Tuning a nanobody against a cyanobacterial response regulator

This site on a response regulator from Cyanophyceae poses a mixed chemical problem: a binder has to cover hydrophobic side chains on helices and strands while satisfying the backbone groups and charges of neighboring loops. Every structure and outcome here is a prediction, and none rests on a measurement.

Target sequence: MATHKILVIDDSKVIRMRVKDMLPAGNFEVLEAKDGIEGLNFIRQEHPNLIMLDFLLPKMSGWEVFQQIQTSSDLQKIPLVLMSGRKEEVTEKITEPFEYFAFVEKPFEKKELMARILGIGTSEGHPHLESDTSPF

Starting nanobody: QVQLQESGGGLVQAGGSLRLSCAASGRTLSEYNVAWFRQTPGKEREFVAAILRFGFMTLYADSVKGRLTISRGNAKNTVSLQMNVLKPDDTAVYYCAAFRYAGGKLTGYWGQGTQVTVSS

Backbone model:
């Protein structure tokens, strides 16, 4: 059994497959969820080490999943990458600093995703929700 | 601010092994996500491996999967890259980087690099 888990929450199987292909190899397995309810259940049951969360999801939106995570001191520390087709959807709702998440605007490339993953949990302050130029 | 110095590079025959080390001063590497990159002349830096601060998760480029192992030596404030079954295509300058968000931007603190040359 792998010691680490990455959870990908997106209602599009094509996007989930693309994200899985972008992730490098490692000591982890990938779990998939197709909606917010399934995603939140996996978060609570599996305690993943990294969450990839689409902002717009059926049944329970990515915003609602994010809010549920924030109500738990344990879950709110799980590194999380928010994925959205438009950054305004995220910046209109998340205005406070938060150490454990990053944002990537769809469509994104592997390089951009890696830059966000490498940045989570490394600042004394909240990273901006805007796309940053990759340091690579 | 963290300062990084790579060591352990050199010339090795195909199929051989090397162990690279990244030593830090100024700050503790356990506070950083740390990665190795490599670069050949005329190409962009290529991600090789990372070890994340949270949960000790490791990440590897597909081209090195199964041959390289990244690890932390927290007592020595180092990160190491064990490189096995080396191929001529692994020839490159290898850089260690520690990452931090500051002022809303991801900043990489890079070492000076160490040359790895794999002869056929």
């Amino acid at each position: 059994m792998a010691t680490h888990k990455i959870l990908v929450i997106d209602d599009s199987k094509v996007i989930r497959m693309r994200v899985k292909d972008m992730l490098p190899a490692g000591n982890f397995e990938v779990l998939e969820a197709k909606d917010g309810i399934e995603g939140l259940n996996f978060i609570r049951q599996e305690h993943p080490n990294l969450i990839m969360l689409d902002f717009l999801l059926p049944k329970m939106s990515g915003w609602e999943v994010f809010q549920q995570i924030q109500t738990s001191s344990d879950l709110q520390k799980i590194p999380l990458v928010l994925m959205s087709g438009r950054k305004e959807e995220v910046t209109e709702k998340i205005t406070e600093p938060f150490e454990y998440f990053a944002f990537v605007e769809k469509p994104f490339e592997k390089k951009e995703l890696m830059a966000r993953i490498l940045g989570i949990g490394t600042s004394e302050g909240h990273p901006h929700l805007e796309s940053d130029t990759s340091p690579f | 601010q963290v300062q990084l110095q790579e060591s352990g590079g050199g010339l090795v025959q195909a199929g051989g092994s090397l162990r690279l080390s990244c030593a830090a001063s100024g700050r503790t590497l356990s506070e950083y996500n740390v990665a190795w990159f490599r670069q050949t002349p005329g190409k962009e830096r290529e991600f090789v491996a990372a070890i994340l601060r949270f949960g000790f998760m490791t990440l590897y480029a597909d081209s090195v999967k199964g041959r390289l192992t990244i690890s932390r030596g927290n007592a020595k404030n180092t990160v190491s890259l064990q490189m096995n079954v080396l191929k001529p295509d692994d020839t490159a300058v290898y850089y260690c980087a520690a990452f931090r968000y500051a002022g809303g931007k991801l900043t990489g603190y890079w070492g000076q690099g160490t040359q790895v040359t794999v002869s056929s």

Numbering is sequential along each chain, with no antibody scheme. Edits are always on the binder, and each design is made from the running best and compared with it.

1. A50H, in CDR2, gives a far poorer predicted binder. The alanine only grazes target L118, and with histidine the binder has no reliable placement. There is probably too little room beside the target helix for a polar ring.

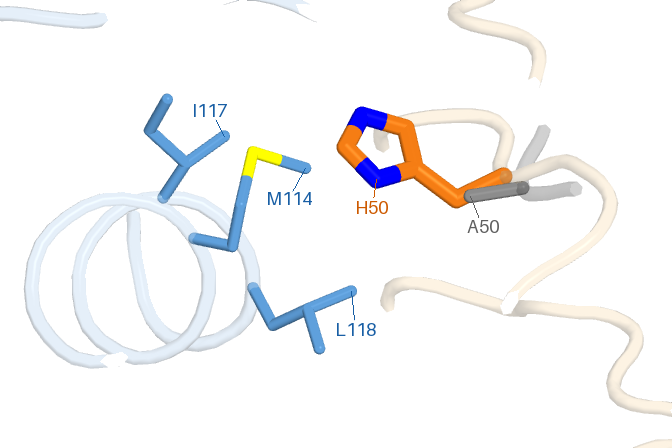
A50H beside target M114, I117 and L118, with the old side chain gray, the new one orange and target residues blue. The close-ups each come from a single predicted structure, whose polar contacts are dashed; the text follows the consensus of the predictions, so the two can differ.

2. With L59N in CDR2, predicted affinity falls sharply. Leucine rests against target P24 and F28, whereas asparagine yields no convincing complex. An amide is similar in size but costly to strip of water, and this nonpolar patch likely offers little in return.

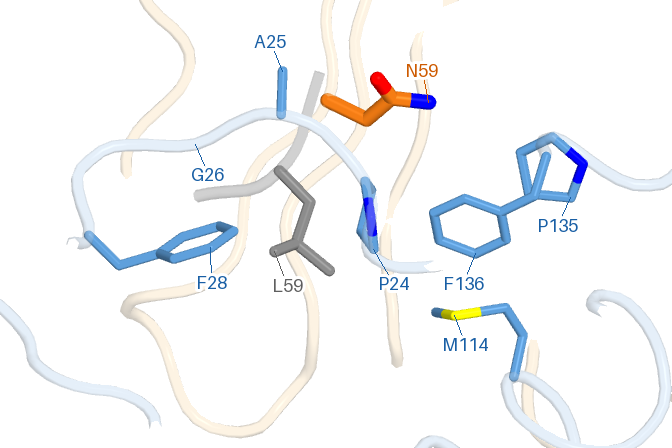
L59N with target P24, F28 and M114.

3. L52Y/G55L, both in CDR2, is predicted to bind much worse. Beforehand, binder L52 lies against target I117, and the G55 backbone hydrogen-bonds to target H4. Afterward the binding mode is uncertain. Either larger side chain could crowd the interface.

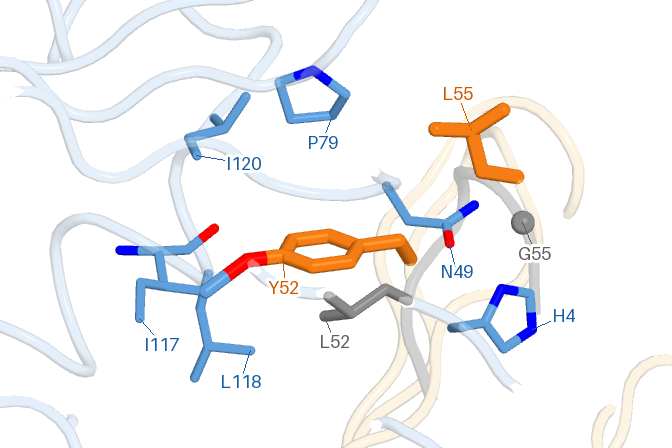
L52Y/G55L with target H4, P79 and I117.

4. G55Q/G103K leaves predicted binding essentially unchanged. In CDR2, glutamine trades the backbone bond to target H4 for contact with target P79, which binder F54 gives up. These shifts may cancel. CDR3 position 103 makes no lasting contact as either residue.

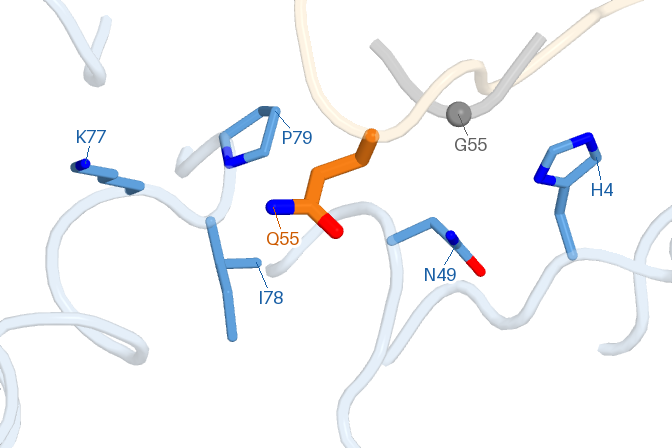
G55Q with target H4, N49 and P79.

5. L106R, in CDR3, is predicted to bind about as well as the running best. Leucine's contacts with target A115 and P135 give way to a positive charge near target R116. That looks unfavorable, but new contacts from binder R53 to target G121 and binder R100 to target T122 may compensate.

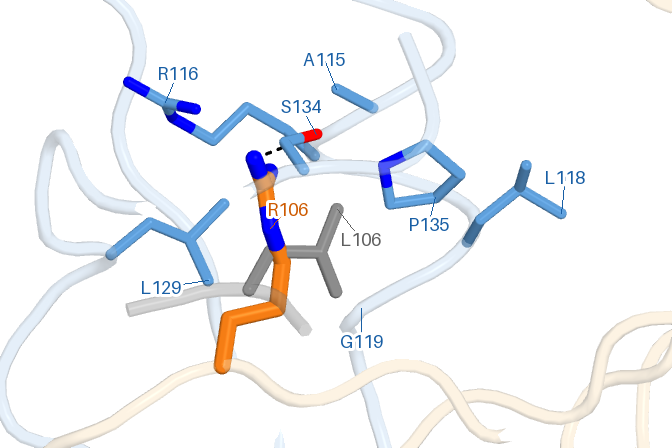
L106R with target A115, R116 and P135.

6. For the CDR2 pair F54Y/M57G, predicted binding is weaker. Binder F54 covers target P79, Y100 and G121, while tyrosine only brushes G121. Binder M57 lies across target H4, I6 and F28, while glycine scarcely reaches H4. Binder T58 also loses its hydrogen bonds to target N27. Lost packing is a plausible cause, though the edits cannot be separated.

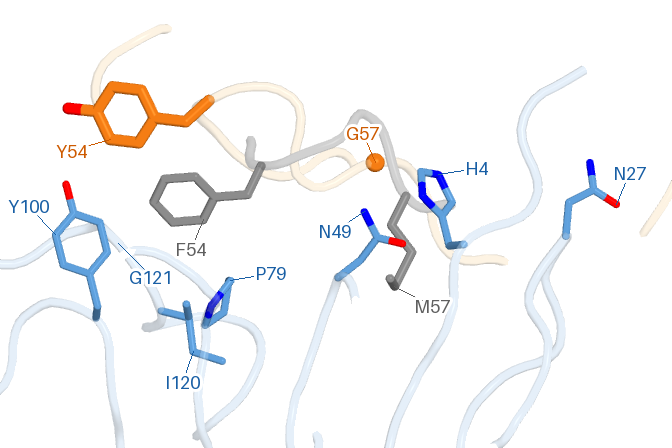
F54Y/M57G with target H4, N27, P79, Y100 and G121.

7. With G108T in CDR3, predicted affinity rises, and this becomes the running best. Glycine has no stable contact, and threonine just reaches target P135. That proline now meets binder F37 instead of L106, and binder K105 gains target D132. Threonine's own contact explains little, so it may act by restricting the loop's shape.

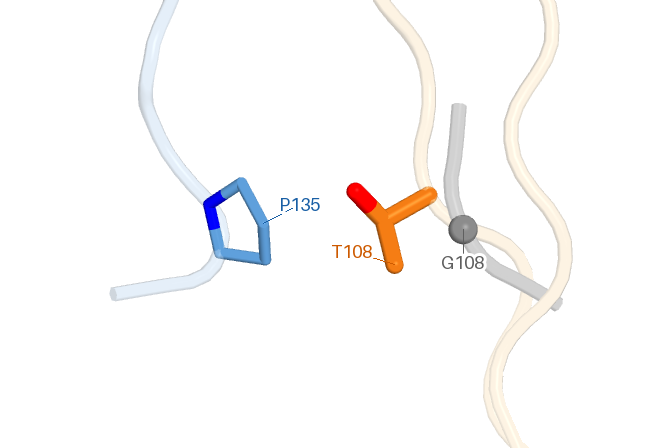
G108T with target P135.

8. M57S/G104H is a poorer predicted binder. In the running best, CDR2 M57 sits against target H4, I6 and N49; serine replaces this with a hydrogen bond to the N49 backbone. CDR3 position 104 skims target H128 and D132 either way, while binder F54 loses target P79 and I120. A polar bond may not repay the lost methionine surface, although histidine could also contribute.

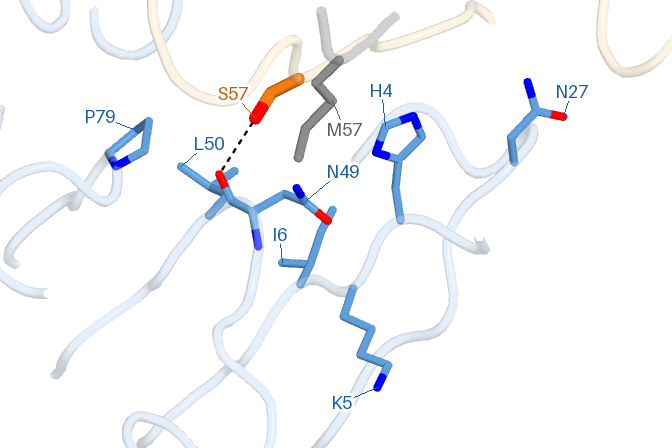
M57S with target H4, I6 and N49.

9. After R100Q in CDR3, predicted binding is about the same. A salt bridge to target E124 becomes glancing contact with target T122, S123 and E124. The ion pair seems to add little, as is common when water competes for both charges.

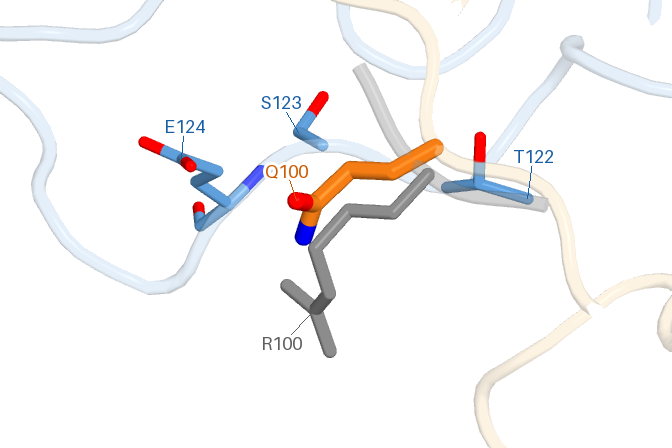
R100Q with target T122, S123 and E124.

10. L59P greatly reduces predicted binding. Proline keeps target P24 but loses F28, and neighboring binder T58 loses a hydrogen bond to target N27. Its short ring and constrained backbone probably both underfill the patch and distort this stretch of CDR2.

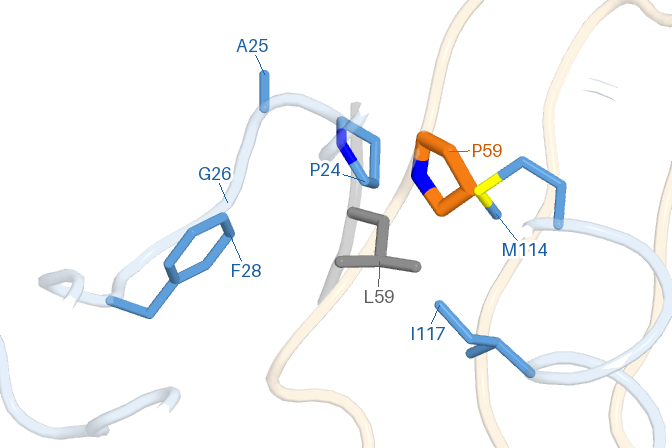
L59P with target P24 and F28.

11. F54S makes no real difference to predicted affinity. Phenylalanine here contacts target P79 and I120, and serine retains only P79. The ring appears dispensable, which points toward M57G in design 6 without clearing the tyrosine.

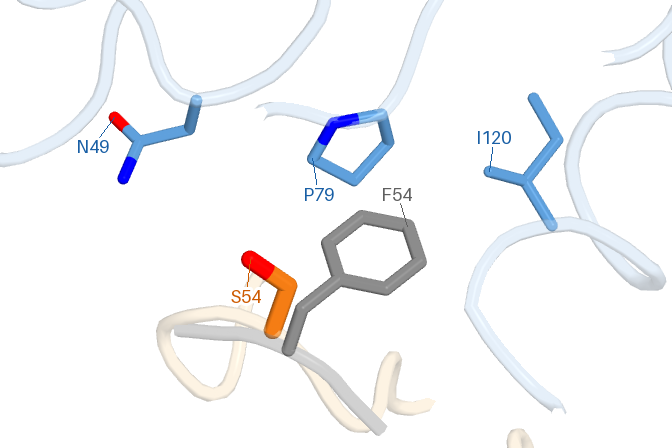
F54S with target P79 and I120.

12. With Y101F in CDR3, predicted binding holds steady. Tyrosine touches target S123 and bonds through its backbone to target T122. Phenylalanine keeps these, adds contact with target G119, P127 and H128, and forms backbone hydrogen bonds to target S123 and E124. The richer contacts do not explain the flat result.

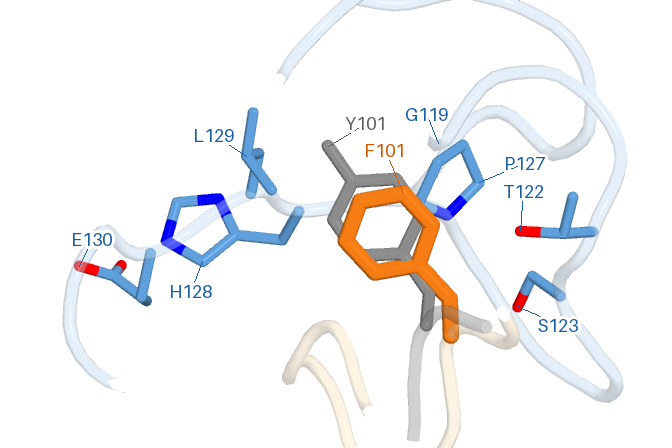
Y101F with target G119, T122, S123, P127 and H128.

13. Y101V is predicted to bind better and joins G108T in the running best. Valine preserves tyrosine's interactions with target T122 and S123 and adds target G119 and H128. Phenylalanine reaches those too without benefit, so the gain may come from a compact, beta-branched side chain favoring the extended backbone that pairs with the target loop.

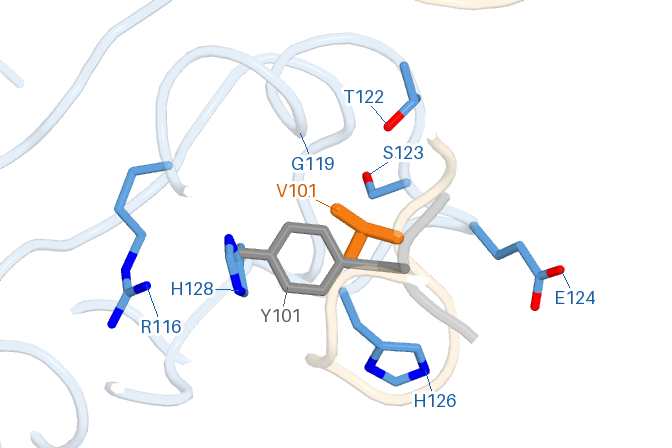
Y101V with target G119, T122, S123 and H128.

14. G104L, in CDR3, makes predicted binding weaker. Glycine lightly touches the target loop from H126 to E130, whereas leucine holds no persistent contact. Glycine's small size or backbone freedom may let the two loops approach each other.

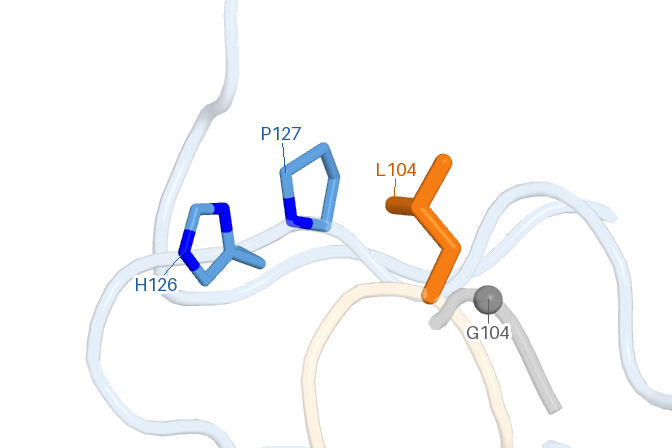
G104L with target H126 and P127.

15. With N33F in CDR1, predicted affinity falls steeply. Asparagine hydrogen-bonds to the backbone of target L118 and I120 and nestles against L118 and T122. Phenylalanine gives no dependable model of the complex. It cannot make those bonds and is probably too bulky for the end of this helix.

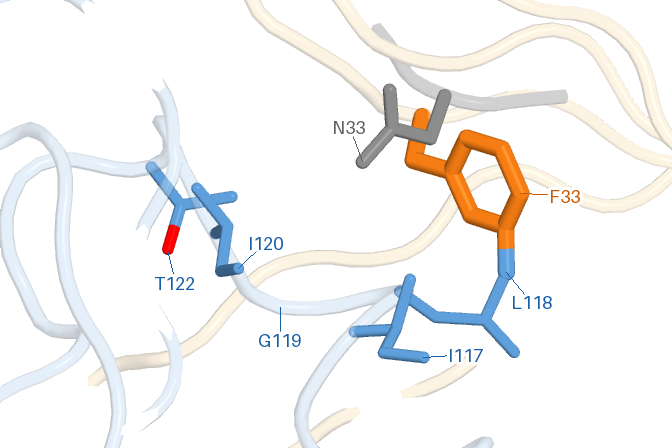
N33F with target L118, I120 and T122.

16. F56G/L59F, in CDR2, is a better predicted binder and is carried forward. Position 56 keeps its backbone hydrogen bond to target N27. Binder F59 retains leucine's partners, target P24 and F28, and extends to I6, M114 and I117, while binder F47 loses target M114. Fuller coverage of this hydrophobic patch is an attractive explanation, but neither edit is tested alone.

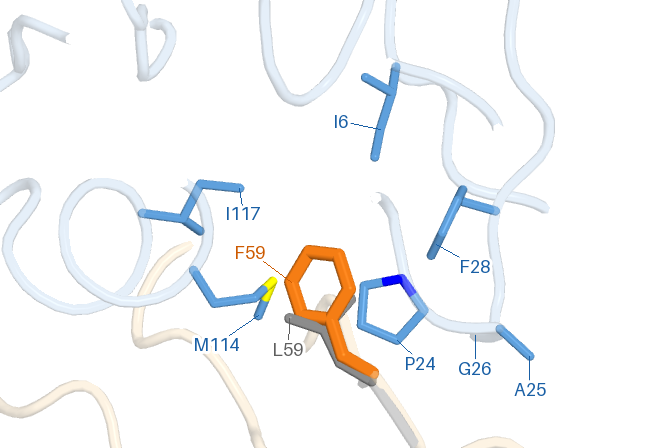
L59F with target I6, P24, F28, M114 and I117.

The overall best is design 16, which carries F56G/L59F/Y101V/G108T and is predicted to bind far better than the start, in a confidently modelled complex.

Final sequence: QVQLQESGGGLVQAGGSLRLSCAASGRTLSEYNVAWFRQTPGKEREFVAAILRFGGMTFYADSVKGRLTISRGNAKNTVSLQMNVLKPDDTAVYYCAAFRVAGGKLTTYWGQGTQVTVSS

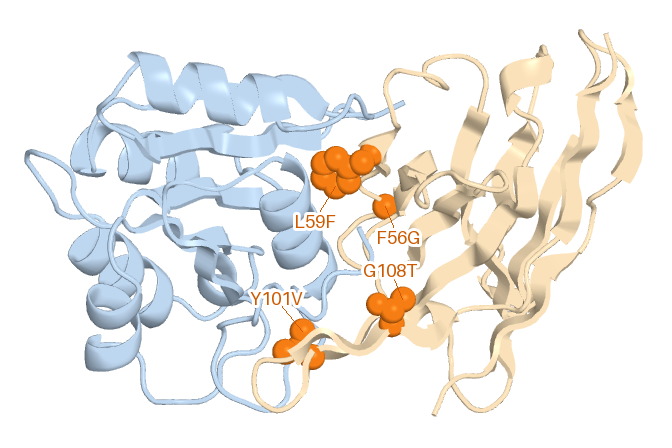
The final complex, with the target pale blue, the binder pale orange and side chains that differ from the start as orange spheres.

The predictions favor a binder that covers the target's nonpolar surface with CDR2. Binder position 59 suits a sizeable hydrophobic residue facing target P24 and F28: leucine serves, and phenylalanine together with G56 does better. A long nonpolar side chain at binder 57 also seems preferred, though it is only ever replaced alongside another edit. Near target L118, the models favor a small residue at binder 50 and the hydrogen-bonding amide of N33.

In CDR3, they favor residues that plausibly shape the loop: valine at 101, glycine at 104 and threonine at 108. The binder's F54 ring and R100 charge can each go with little predicted cost. The edits to avoid are bulky rings at binder 33 or 50, asparagine or proline at 59, leucine at 104, and enlarging 52 and 55 together.